# Reshaping a nanobody against SLAM family member 5

Our target is the Ig-like V-type domain of human SLAM family member 5.

Target sequence: IFTVNGILGESVTFPVNIQEPRQVKIIAWTSKTSVAYVTPGDSETAPVVTVTHRNYYERIHALGPNYNLVISDLRMEDAGDYKADINTQADPYTTTKRYNLQIY

Starting nanobody, numbered sequentially along the chain: EVQLLESGGGLVQPGGSLRLSCAASGFTSRTGAMYWVRQAPGKGPEWVSTILGKGGPTYYADSVKGRFTISRDNSKNTLYLQMNSLRAEDTAVYYCAKKELISGGTNKDYRGQGTLVTVSS

Folding the sequences together gives this model.
């Protein structure tokens, strides 16, 4: 589990650090609710974010090509455990990364 | 209708500087994330830099950190890229892009026609 520290009202980055962006099929982000799906865009430079819970609308961003996730405008209720389930085209297994977001 | 119009490209010597501009129009929000992508001849597209709404925070590809600065003026709906210490490998068509939230929580990407930057002796 990777600890992520954020400041209320600011932005925080969850490091995913994808090394082979062409291999990414989908990354599913969850916390106590669903958060978002991140998929490749038409190019490898701008991942597409589909936010899946209204609590996160307009606050979830994905950076290309490393697929790092940014939550902006942090709220105290954002604190807690986050999971990224990474599915790649070549790998039959889901790789899971886990984070604990602390907000001060 | 949505439009992104890049300008400011041109021919410049190595070590020189250019400032790119991108005028955005037709978007329902002035605060969506904006970013620059470039495509060098014979290569795939490369993400350069992103700026989030309200004028920050900013993020950069390692290849341009310390040399390029992204900024925006939300009152003019304009994105900028200040490019300093230019190198031959920075030669590319530079595209402005903007994300806009649409129904269902999906961010739709829009991209301009691009502006050519050539860095050559």
């Amino acid at each position: 589990i990777f600890t992520v520290n954020g400041i209320l009202g600011e932005s925080v980055t969850f490091p995913v650090n994808i090394q082979e962006p062409r291999q990414v099929k989908i990354i599913a982000w969850t916390s106590k609710t669903s958060v978002a799906y991140v998929t490749p865009g038409d190019s490898e430079t701008a991942p597409v974010v589909t936010v899946t819970h209204r609590n996160y609308y307009e606050r979830i961003h994905a950076l290309g090509p490393n697929y790092n996730l940014v939550i902006s405008d942090l709220r105290m209720e954002d604190a807690g455990d986050y999971k990224a389930d990474i599915n790649t085209q070549a790998d039959p297994y889901t790789t899971t990364k886990r984070y604990n977001l602390q907000i001060y | 209708e949505v439009q992104l119009l890049e300008s400011g490209g041109g021919l410049v010597q190595p070590g020189g500087s250019l400032r790119l501009s991108c005028a955005a129009s037709g978007f329902t929000s002035r605060t969506g994330a904006m970013y620059w992508v470039r495509q060098a001849p014979g290569k795939g597209p490369e993400w350069v830099s992103t700026i989030l709404g309200k004028g920050g925070p900013t993020y950069y590809a390692d290849s341009v950190k310390g040399r390029f600065t992204i900024s925006r003026d939300n009152s003019k709906n304009t994105l900028y890229l200040q490019m300093n210490s230019l190198r031959a490998e920075d030669t590319a068509v530079y595209y402005c892009a903007k994300k806009e939230l649409i129904s269902g929580g999906t961010n739709k990407d829009y991209r301009g026609q691009g502006t050519l930057v050539t860095v050559s002796s």

Nothing here is measured: every structure and every effect on binding is a computed prediction.

## Step 1: Leu52→Ile, Lys99→Ser, Thr106→Ile

We begin with Leu52→Ile in CDR2, plus Lys99→Ser and Thr106→Ile in CDR3, after which the nanobody is predicted to bind about as before. Ile52 keeps leucine's contact with target His61 and adds target Val70, while binder Ser29 and Thr31 gain hydrogen bonds to target Glu58.

In exchange, position 99 loses its hydrogen bond to the target's Pro47 backbone, and position 106 its bond to target Thr50. Gains and losses may cancel. The starting design remains our reference, the best so far, on which each step builds.

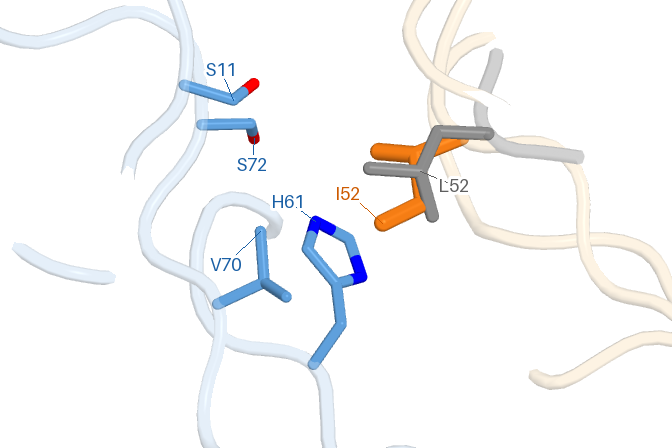
Leu52→Ile, with the old side chain in gray, the new one in orange, and target Ser11, His61, Val70 and Ser72 in blue. Only one of the repeated predictions is pictured each time, with dashes for its possible hydrogen bonds; the text follows the consensus of the predictions, so the two can differ.

## Step 2: Thr106→Trp

After Thr106→Trp alone, we expect a loss in affinity relative to the reference. Threonine's small hydroxyl group hydrogen-bonds to target Thr50. With tryptophan, the nanobody cannot be placed reliably, so we can only guess that this loop struggles to accommodate the large ring. We keep the reference.

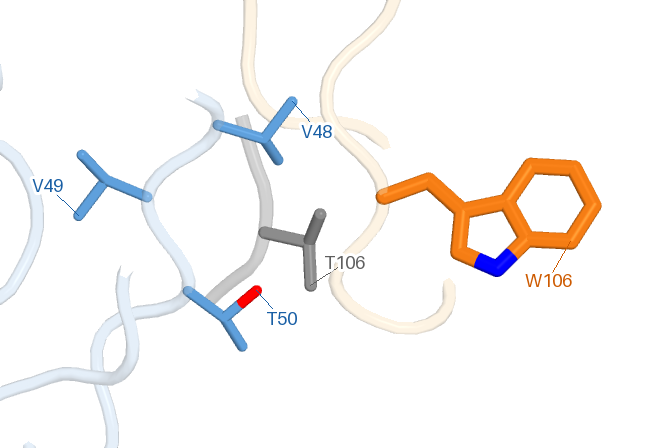
Thr106→Trp beside target Val48, Val49 and Thr50.

## Step 3: Thr50→Ile, Asn107→Ile, Asp109→Met

When Thr50→Ile enters CDR2, with Asn107→Ile and Asp109→Met in CDR3, predicted binding is greatly weakened. In the reference, binder Thr50 rests on target Leu63, Asn107 pairs backbones with target Val49, and Asp109 grazes target Ala46. The mutant has no dependable binding geometry. Making all three hydrophobic may disturb the loops, but we cannot single out a culprit, and none is kept.

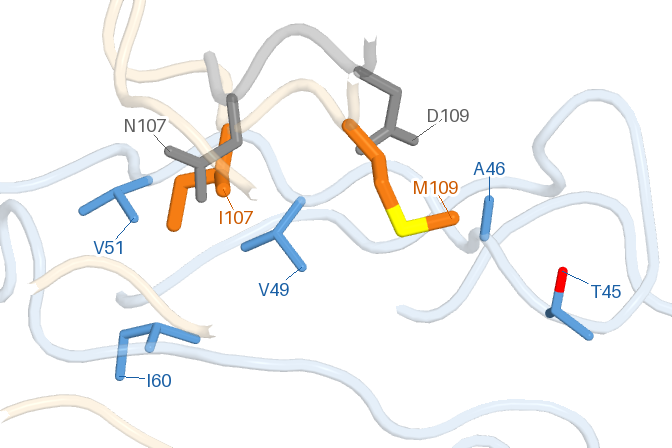
Asn107→Ile and Asp109→Met with target Thr45, Ala46, Val49, Val51 and Ile60.

## Step 4: Ala33→Tyr

Now to CDR1. In the presence of Ala33→Tyr, modelled binding appears diminished. Alanine only brushes target His61, and where the tyrosine mutant would sit is uncertain. Perhaps there is too little room here for an aromatic ring. Alanine stays.

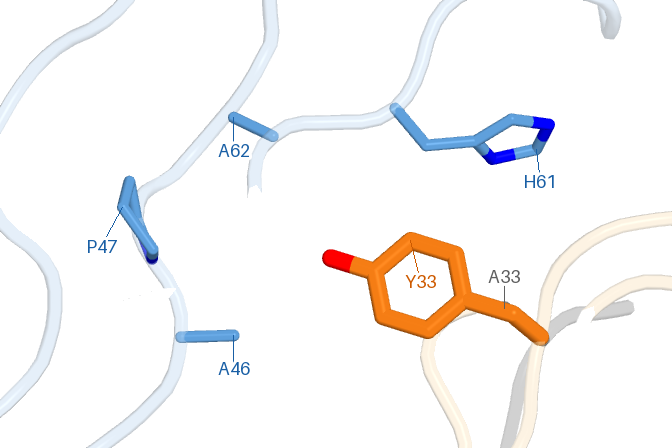
Ala33→Tyr near target Ala46, Pro47, His61 and Ala62.

## Step 5: Leu52→Ile, Lys99→Ser, Gly105→Thr

After Leu52→Ile and Lys99→Ser, this time with Gly105→Thr in CDR3, the nanobody is predicted to bind far more loosely. No convincing complex emerges, and we discard the set.

Recall that the first two mutations are tolerated in step 1, albeit with a different partner. Suspicion therefore falls on position 105, where glycine makes a backbone hydrogen bond with target Val51. Glycine can adopt backbone angles that branched threonine resists, and the loop may use that freedom.

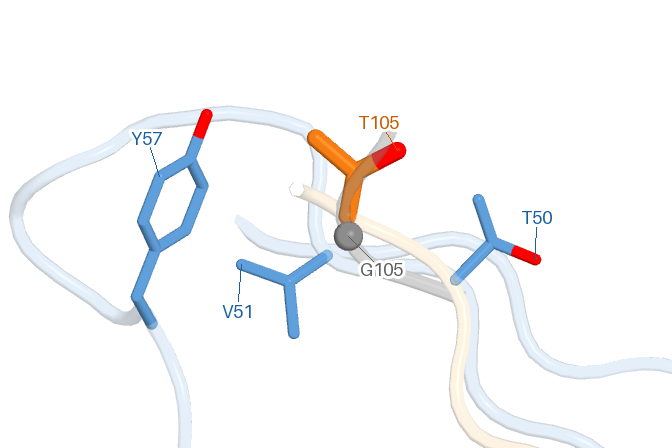
Gly105→Thr with target Thr50, Val51 and Tyr57.

## Step 6: Tyr35→Val

After Tyr35→Val in CDR1, we expect about the same affinity as the reference. Tyrosine lies against target Ala46, whereas the shorter valine finds no lasting partner. Elsewhere, binder Gly105 loses its bond to target Val51, but binder Lys54 gains a salt bridge with target Asp73. The interface seems to compensate, and the reference stands.

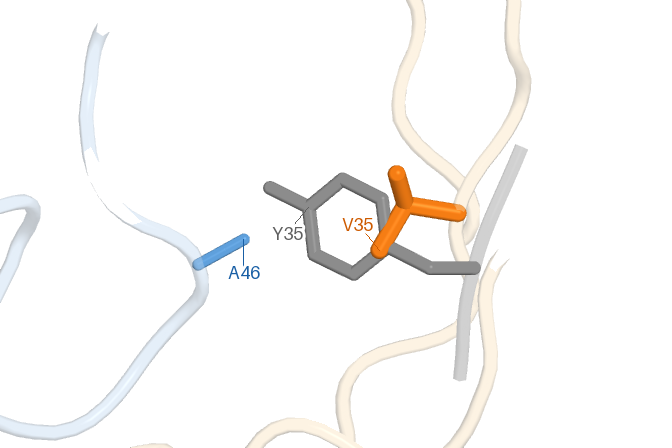
Tyr35→Val next to target Ala46.

## Step 7: Gly32→Ser, Ala33→Pro, Thr106→Trp

When Gly32→Ser and Ala33→Pro enter CDR1 together with Thr106→Trp, predicted binding is greatly improved. Where threonine bonds to target Thr50, Trp106 instead lies against target Glu58 and His61 and hydrogen-bonds to the Glu58 backbone. Binder Gly104 also bonds to that backbone, while Gly105 releases target Val51.

Notice that this same tryptophan is unfavorable alone in step 2. Yet its companions add little contact: position 32 still has no stable partner, and position 33 still just skims target His61. Serine and proline both restrict the backbone more than the residues they replace, so one or both may shape CDR1 in a way that lets CDR3 settle differently. All three go into our new reference.

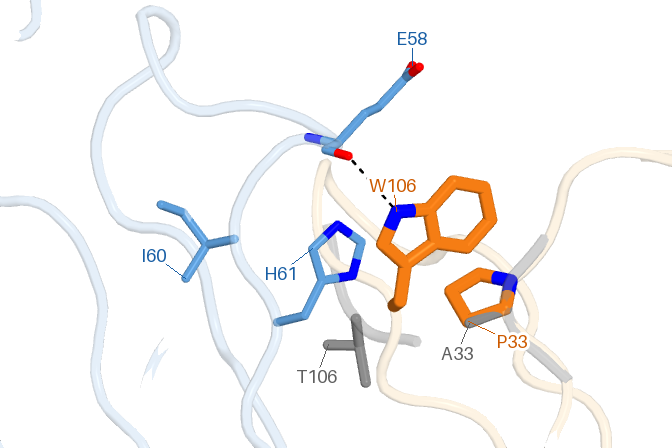
Thr106→Trp and Ala33→Pro with target Glu58, Ile60 and His61, the old binder overlaid on the new pose.

## Step 8: Leu52→Ile, Trp106→Ser, Asn107→Ser

In the presence of Leu52→Ile, Trp106→Ser and Asn107→Ser, modelled binding appears sharply diminished. In the reference, Leu52 and Trp106 both meet target His61, while Asn107 touches target Val48 and bonds to the Val49 backbone. The mutant's placement is too uncertain to read, but two small serines plausibly strip CDR3 of much of its grip. We keep none of these.

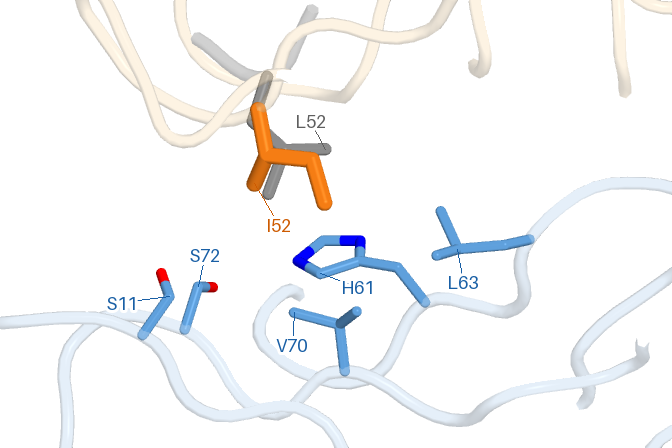
Leu52→Ile among target Ser11, His61, Leu63, Val70 and Ser72.

## Step 9: Pro57→Asp, Lys99→Asp, Gly105→Thr

After Pro57→Asp in CDR2, with Lys99→Asp and Gly105→Thr, the nanobody is predicted to bind more loosely. Yet Asp57 gains a hydrogen bond to target Ser11, and Thr105 nestles against target Val49 and Thr50 and bonds to the Val51 backbone.

On the other side, Asp99 loses lysine's light touch on target Ala46 and Pro47, and binder Thr50 leaves target Leu63. The contacts alone do not explain the result; charge reversal or loop strain might. The reference is unchanged.

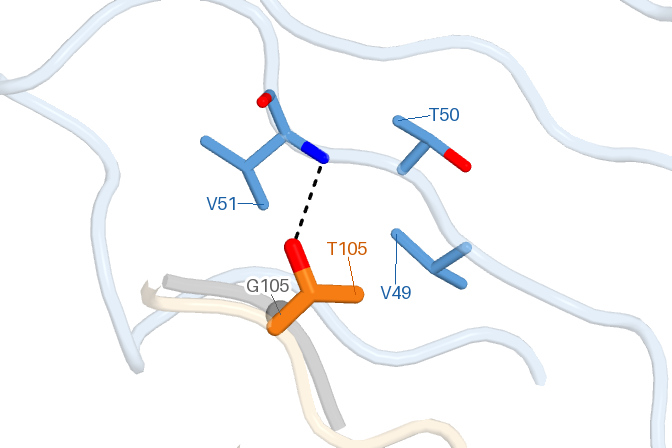
Gly105→Thr alongside target Val49, Thr50 and Val51.

## Step 10: Gly55→Arg

After Gly55→Arg in CDR2, we expect lower affinity than the reference. Neither residue holds on to the target, and binder Leu52 even gains contact with target Val70, so the interface offers no explanation. The loop may simply prefer flexible glycine, which we retain.

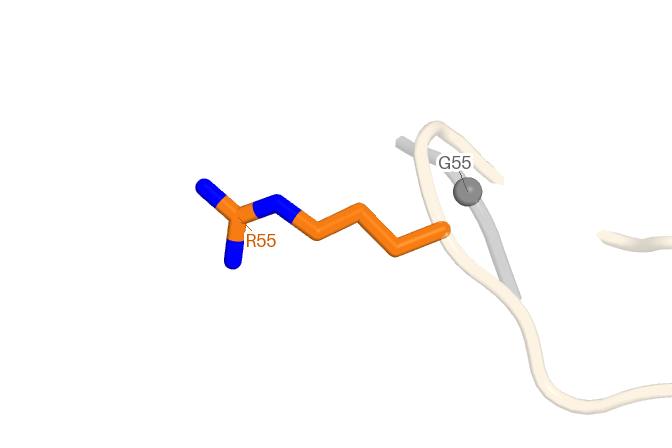
Gly55→Arg, with no target residue close enough to draw.

## Step 11: Ser103→Tyr

When Ser103→Tyr is introduced into CDR3, predicted binding is essentially unchanged. Like serine, tyrosine makes only glancing contact with target Val51 and Tyr57, although binder Asn107 now leans on target Val49. A larger ring presumably earns little unless it is buried. We stay with serine.

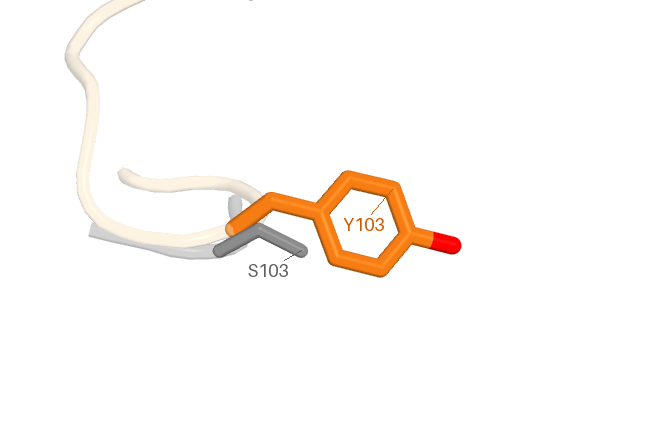
Ser103→Tyr, with no target residue within drawing range.

## Step 12: Pro57→Asp

In the presence of Pro57→Asp alone, modelled binding appears enhanced. Proline scarcely reaches Ser11, on a target strand, whereas aspartate hydrogen-bonds to it. A carboxylate is a good acceptor for a serine hydroxyl, which probably explains the gain. This becomes the reference, and it suggests that the loss in step 9 comes from one or both of the other mutations.

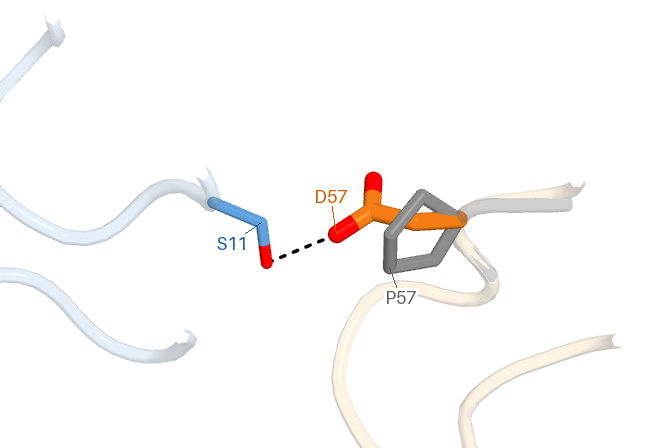
Pro57→Asp beside target Ser11.

## Step 13: Leu52→Val, Lys99→Asp, Leu101→Tyr

After Leu52→Val, with Lys99→Asp and Leu101→Tyr in CDR3, the nanobody is expected to bind much more loosely. Val52 still meets target His61. Tyr101 keeps leucine's contact with target Glu58, bonds to its backbone and reaches target Tyr57.

However, binder Gly104 and Trp106 lose their own bonds to that backbone, and Asp99 loses the bond that lysine makes to the target's Pro47 backbone in this reference. Aspartate cannot replace lysine as a hydrogen-bond donor, which may be part of the cost. We drop the set.

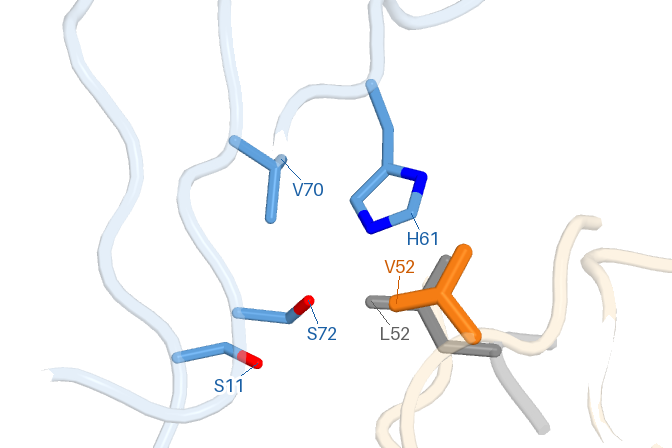
Leu52→Val with target Ser11, His61, Val70 and Ser72.

## Step 14: Leu52→Ile, Lys99→Ser, Trp106→Ser

After Leu52→Ile, Lys99→Ser and Trp106→Ser, we expect a large loss in affinity. As in step 1, Ile52 adds target Val70 and Ser99 lets go of target Pro47. Ser106 hydrogen-bonds to target Thr50, giving up tryptophan's hold on target Glu58 and His61.

The framework suffers too: binder Val37 and Trp47 both leave target Thr45, and Trp47 also leaves target Pro65. A small polar residue at 106 may be unable to support this arrangement, though that mutation is not isolated. The reference holds.

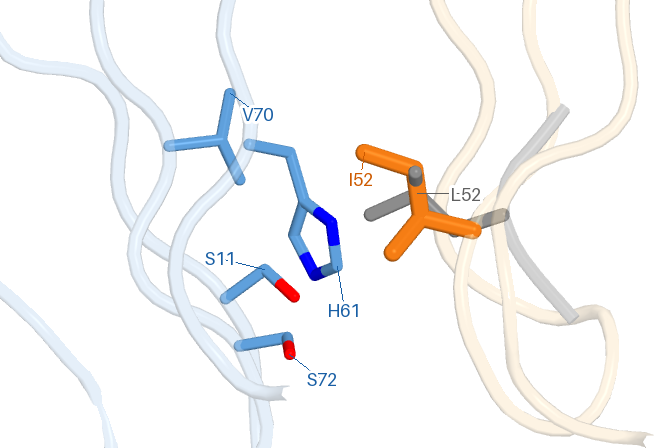
Leu52→Ile near target Ser11, His61, Val70 and Ser72.

## Step 15: Leu101→Tyr

When Leu101→Tyr is introduced by itself, predicted binding is improved. Tyrosine rests on target Glu58, as leucine does, but its neighbors rearrange. Binder Gly105 regains its backbone bond with target Val51, and Trp106 settles against target Thr50. Meanwhile, Lys99 loses its bond to target Pro47, and Gly104 and Trp106 lose theirs to target Glu58.

The benefit may therefore lie in how the whole loop fits. We adopt this as the reference, and infer that the loss in step 13 involves tyrosine's companions.

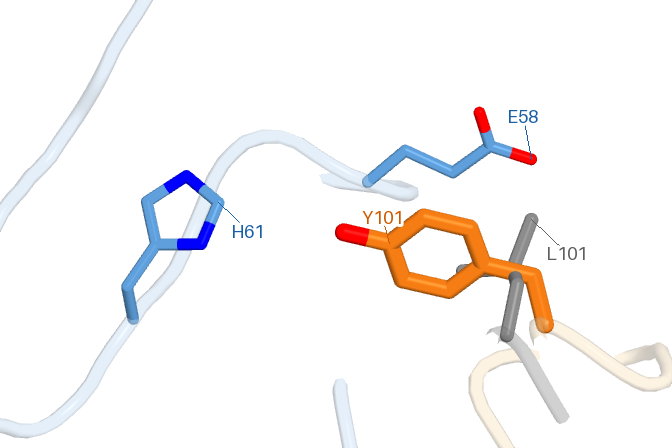
Leu101→Tyr with target Glu58 and His61.

## Step 16: Tyr35→Ile, Asp57→Glu, Tyr101→Trp

In the presence of Tyr35→Ile, Asp57→Glu and Tyr101→Trp, modelled binding appears severely diminished. Ile35 only grazes target Ala46 and Thr45. The longer Glu57 touches target Ser11 without the hydrogen bond, and brings its negative charge close to target Glu10.

Trp101 spreads across target Val51, Tyr57 and Glu58, but the nanobody shifts, and its Val37 and Trp47 come off target Thr45. Charge repulsion and extra bulk could both contribute. Nothing is carried forward.

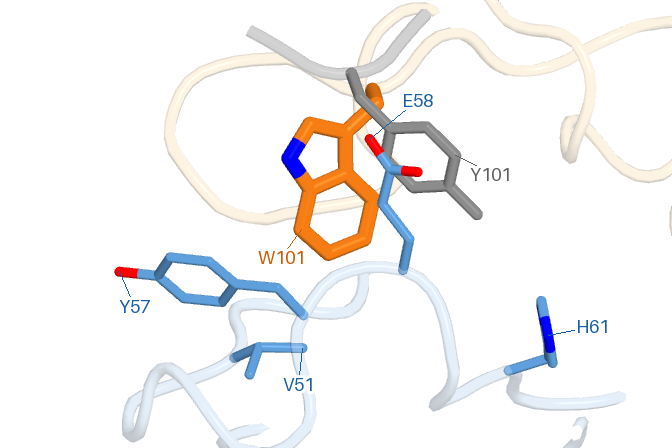
Tyr101→Trp among target Val51, Tyr57, Glu58 and His61.

## Step 17: Trp106→Leu

After Trp106→Leu, the nanobody is predicted to bind about as before. Leucine makes much lighter contact with target Thr50, and binder Lys54 loses the salt bridge it has with target Asp73 in the reference. With Tyr101 present, neither the large ring nor that bridge seems essential. Without a gain, we keep tryptophan.

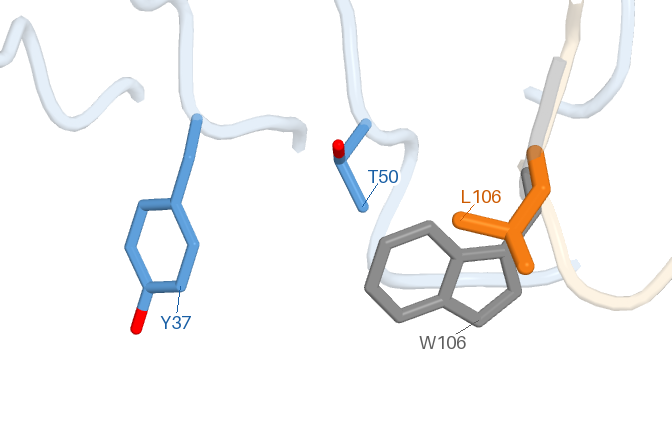
Trp106→Leu beside target Tyr37 and Thr50.

## Step 18: Asp57→Ser, Trp106→Thr, Asn107→Ser

After Asp57→Ser, Trp106→Thr and Asn107→Ser, we expect affinity on a par with the reference. Ser57 preserves the hydrogen bond to target Ser11, suggesting that the bond matters more than the charge. Thr106 has no lasting contact, Ser107 loses asparagine's bond to the target's Val49 backbone, and binder Lys54 again parts from target Asp73. The contacts do not tell us why these losses cost so little. The reference stays.

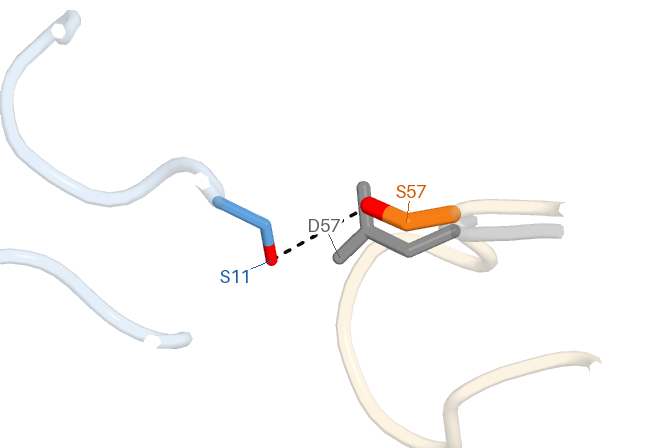
Asp57→Ser next to target Ser11.

## What this target wants from a binder

Our best design is the one from step 15, carrying Gly32→Ser, Ala33→Pro, Pro57→Asp, Leu101→Tyr and Thr106→Trp. It is predicted to bind far better than the starting nanobody, with a confidently modelled interface.

Final sequence: EVQLLESGGGLVQPGGSLRLSCAASGFTSRTSPMYWVRQAPGKGPEWVSTILGKGGDTYYADSVKGRFTISRDNSKNTLYLQMNSLRAEDTAVYYCAKKEYISGGWNKDYRGQGTLVTVSS

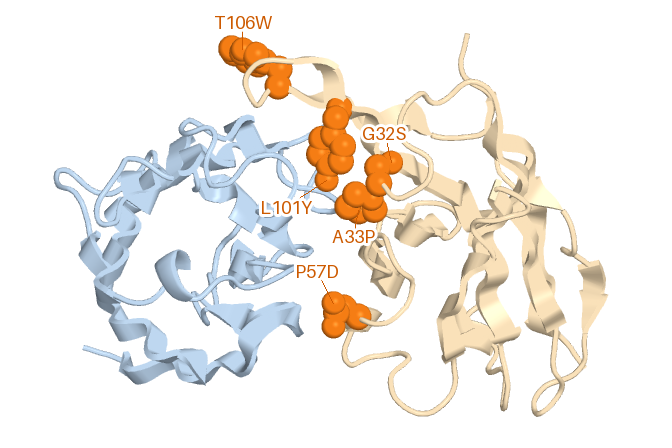
The whole final complex, with the target in pale blue, the binder in pale orange and the side chains that differ from the start as orange spheres.

So what do the predictions favor? First, a largely hydrophobic and aromatic base. Binder Tyr35, Val37, Pro45 and Trp47 cover the target loops at Ser43, Thr45, Ala46, Gly64 and Pro65, although valine is tolerated at 35. Binder Thr50, Leu52 and Tyr59 cover the target's strand residues His61, Leu63 and Val70.

Second, they favor a short hydrogen-bonding side chain at binder position 57, facing target Ser11, and tyrosine at 101, against target Glu58. Aspartate and tyrosine each help there as single mutations.

Third, they favor loops that suit one another. Ser32, Pro33 and Trp106 succeed as a group, and position 106 accepts smaller residues once Tyr101 is present. On either side of it, Gly105 and Asn107 bond to the target's strand backbone at Val51 and Val49.

The predictions argue against tyrosine at binder position 33, arginine at 55, and tryptophan at 106 without the CDR1 changes. More tentatively, since we see them only in combinations, they also disfavor aspartate at 99, threonine at 105, and a glutamate at 57 that reaches toward the like charge of target Glu10.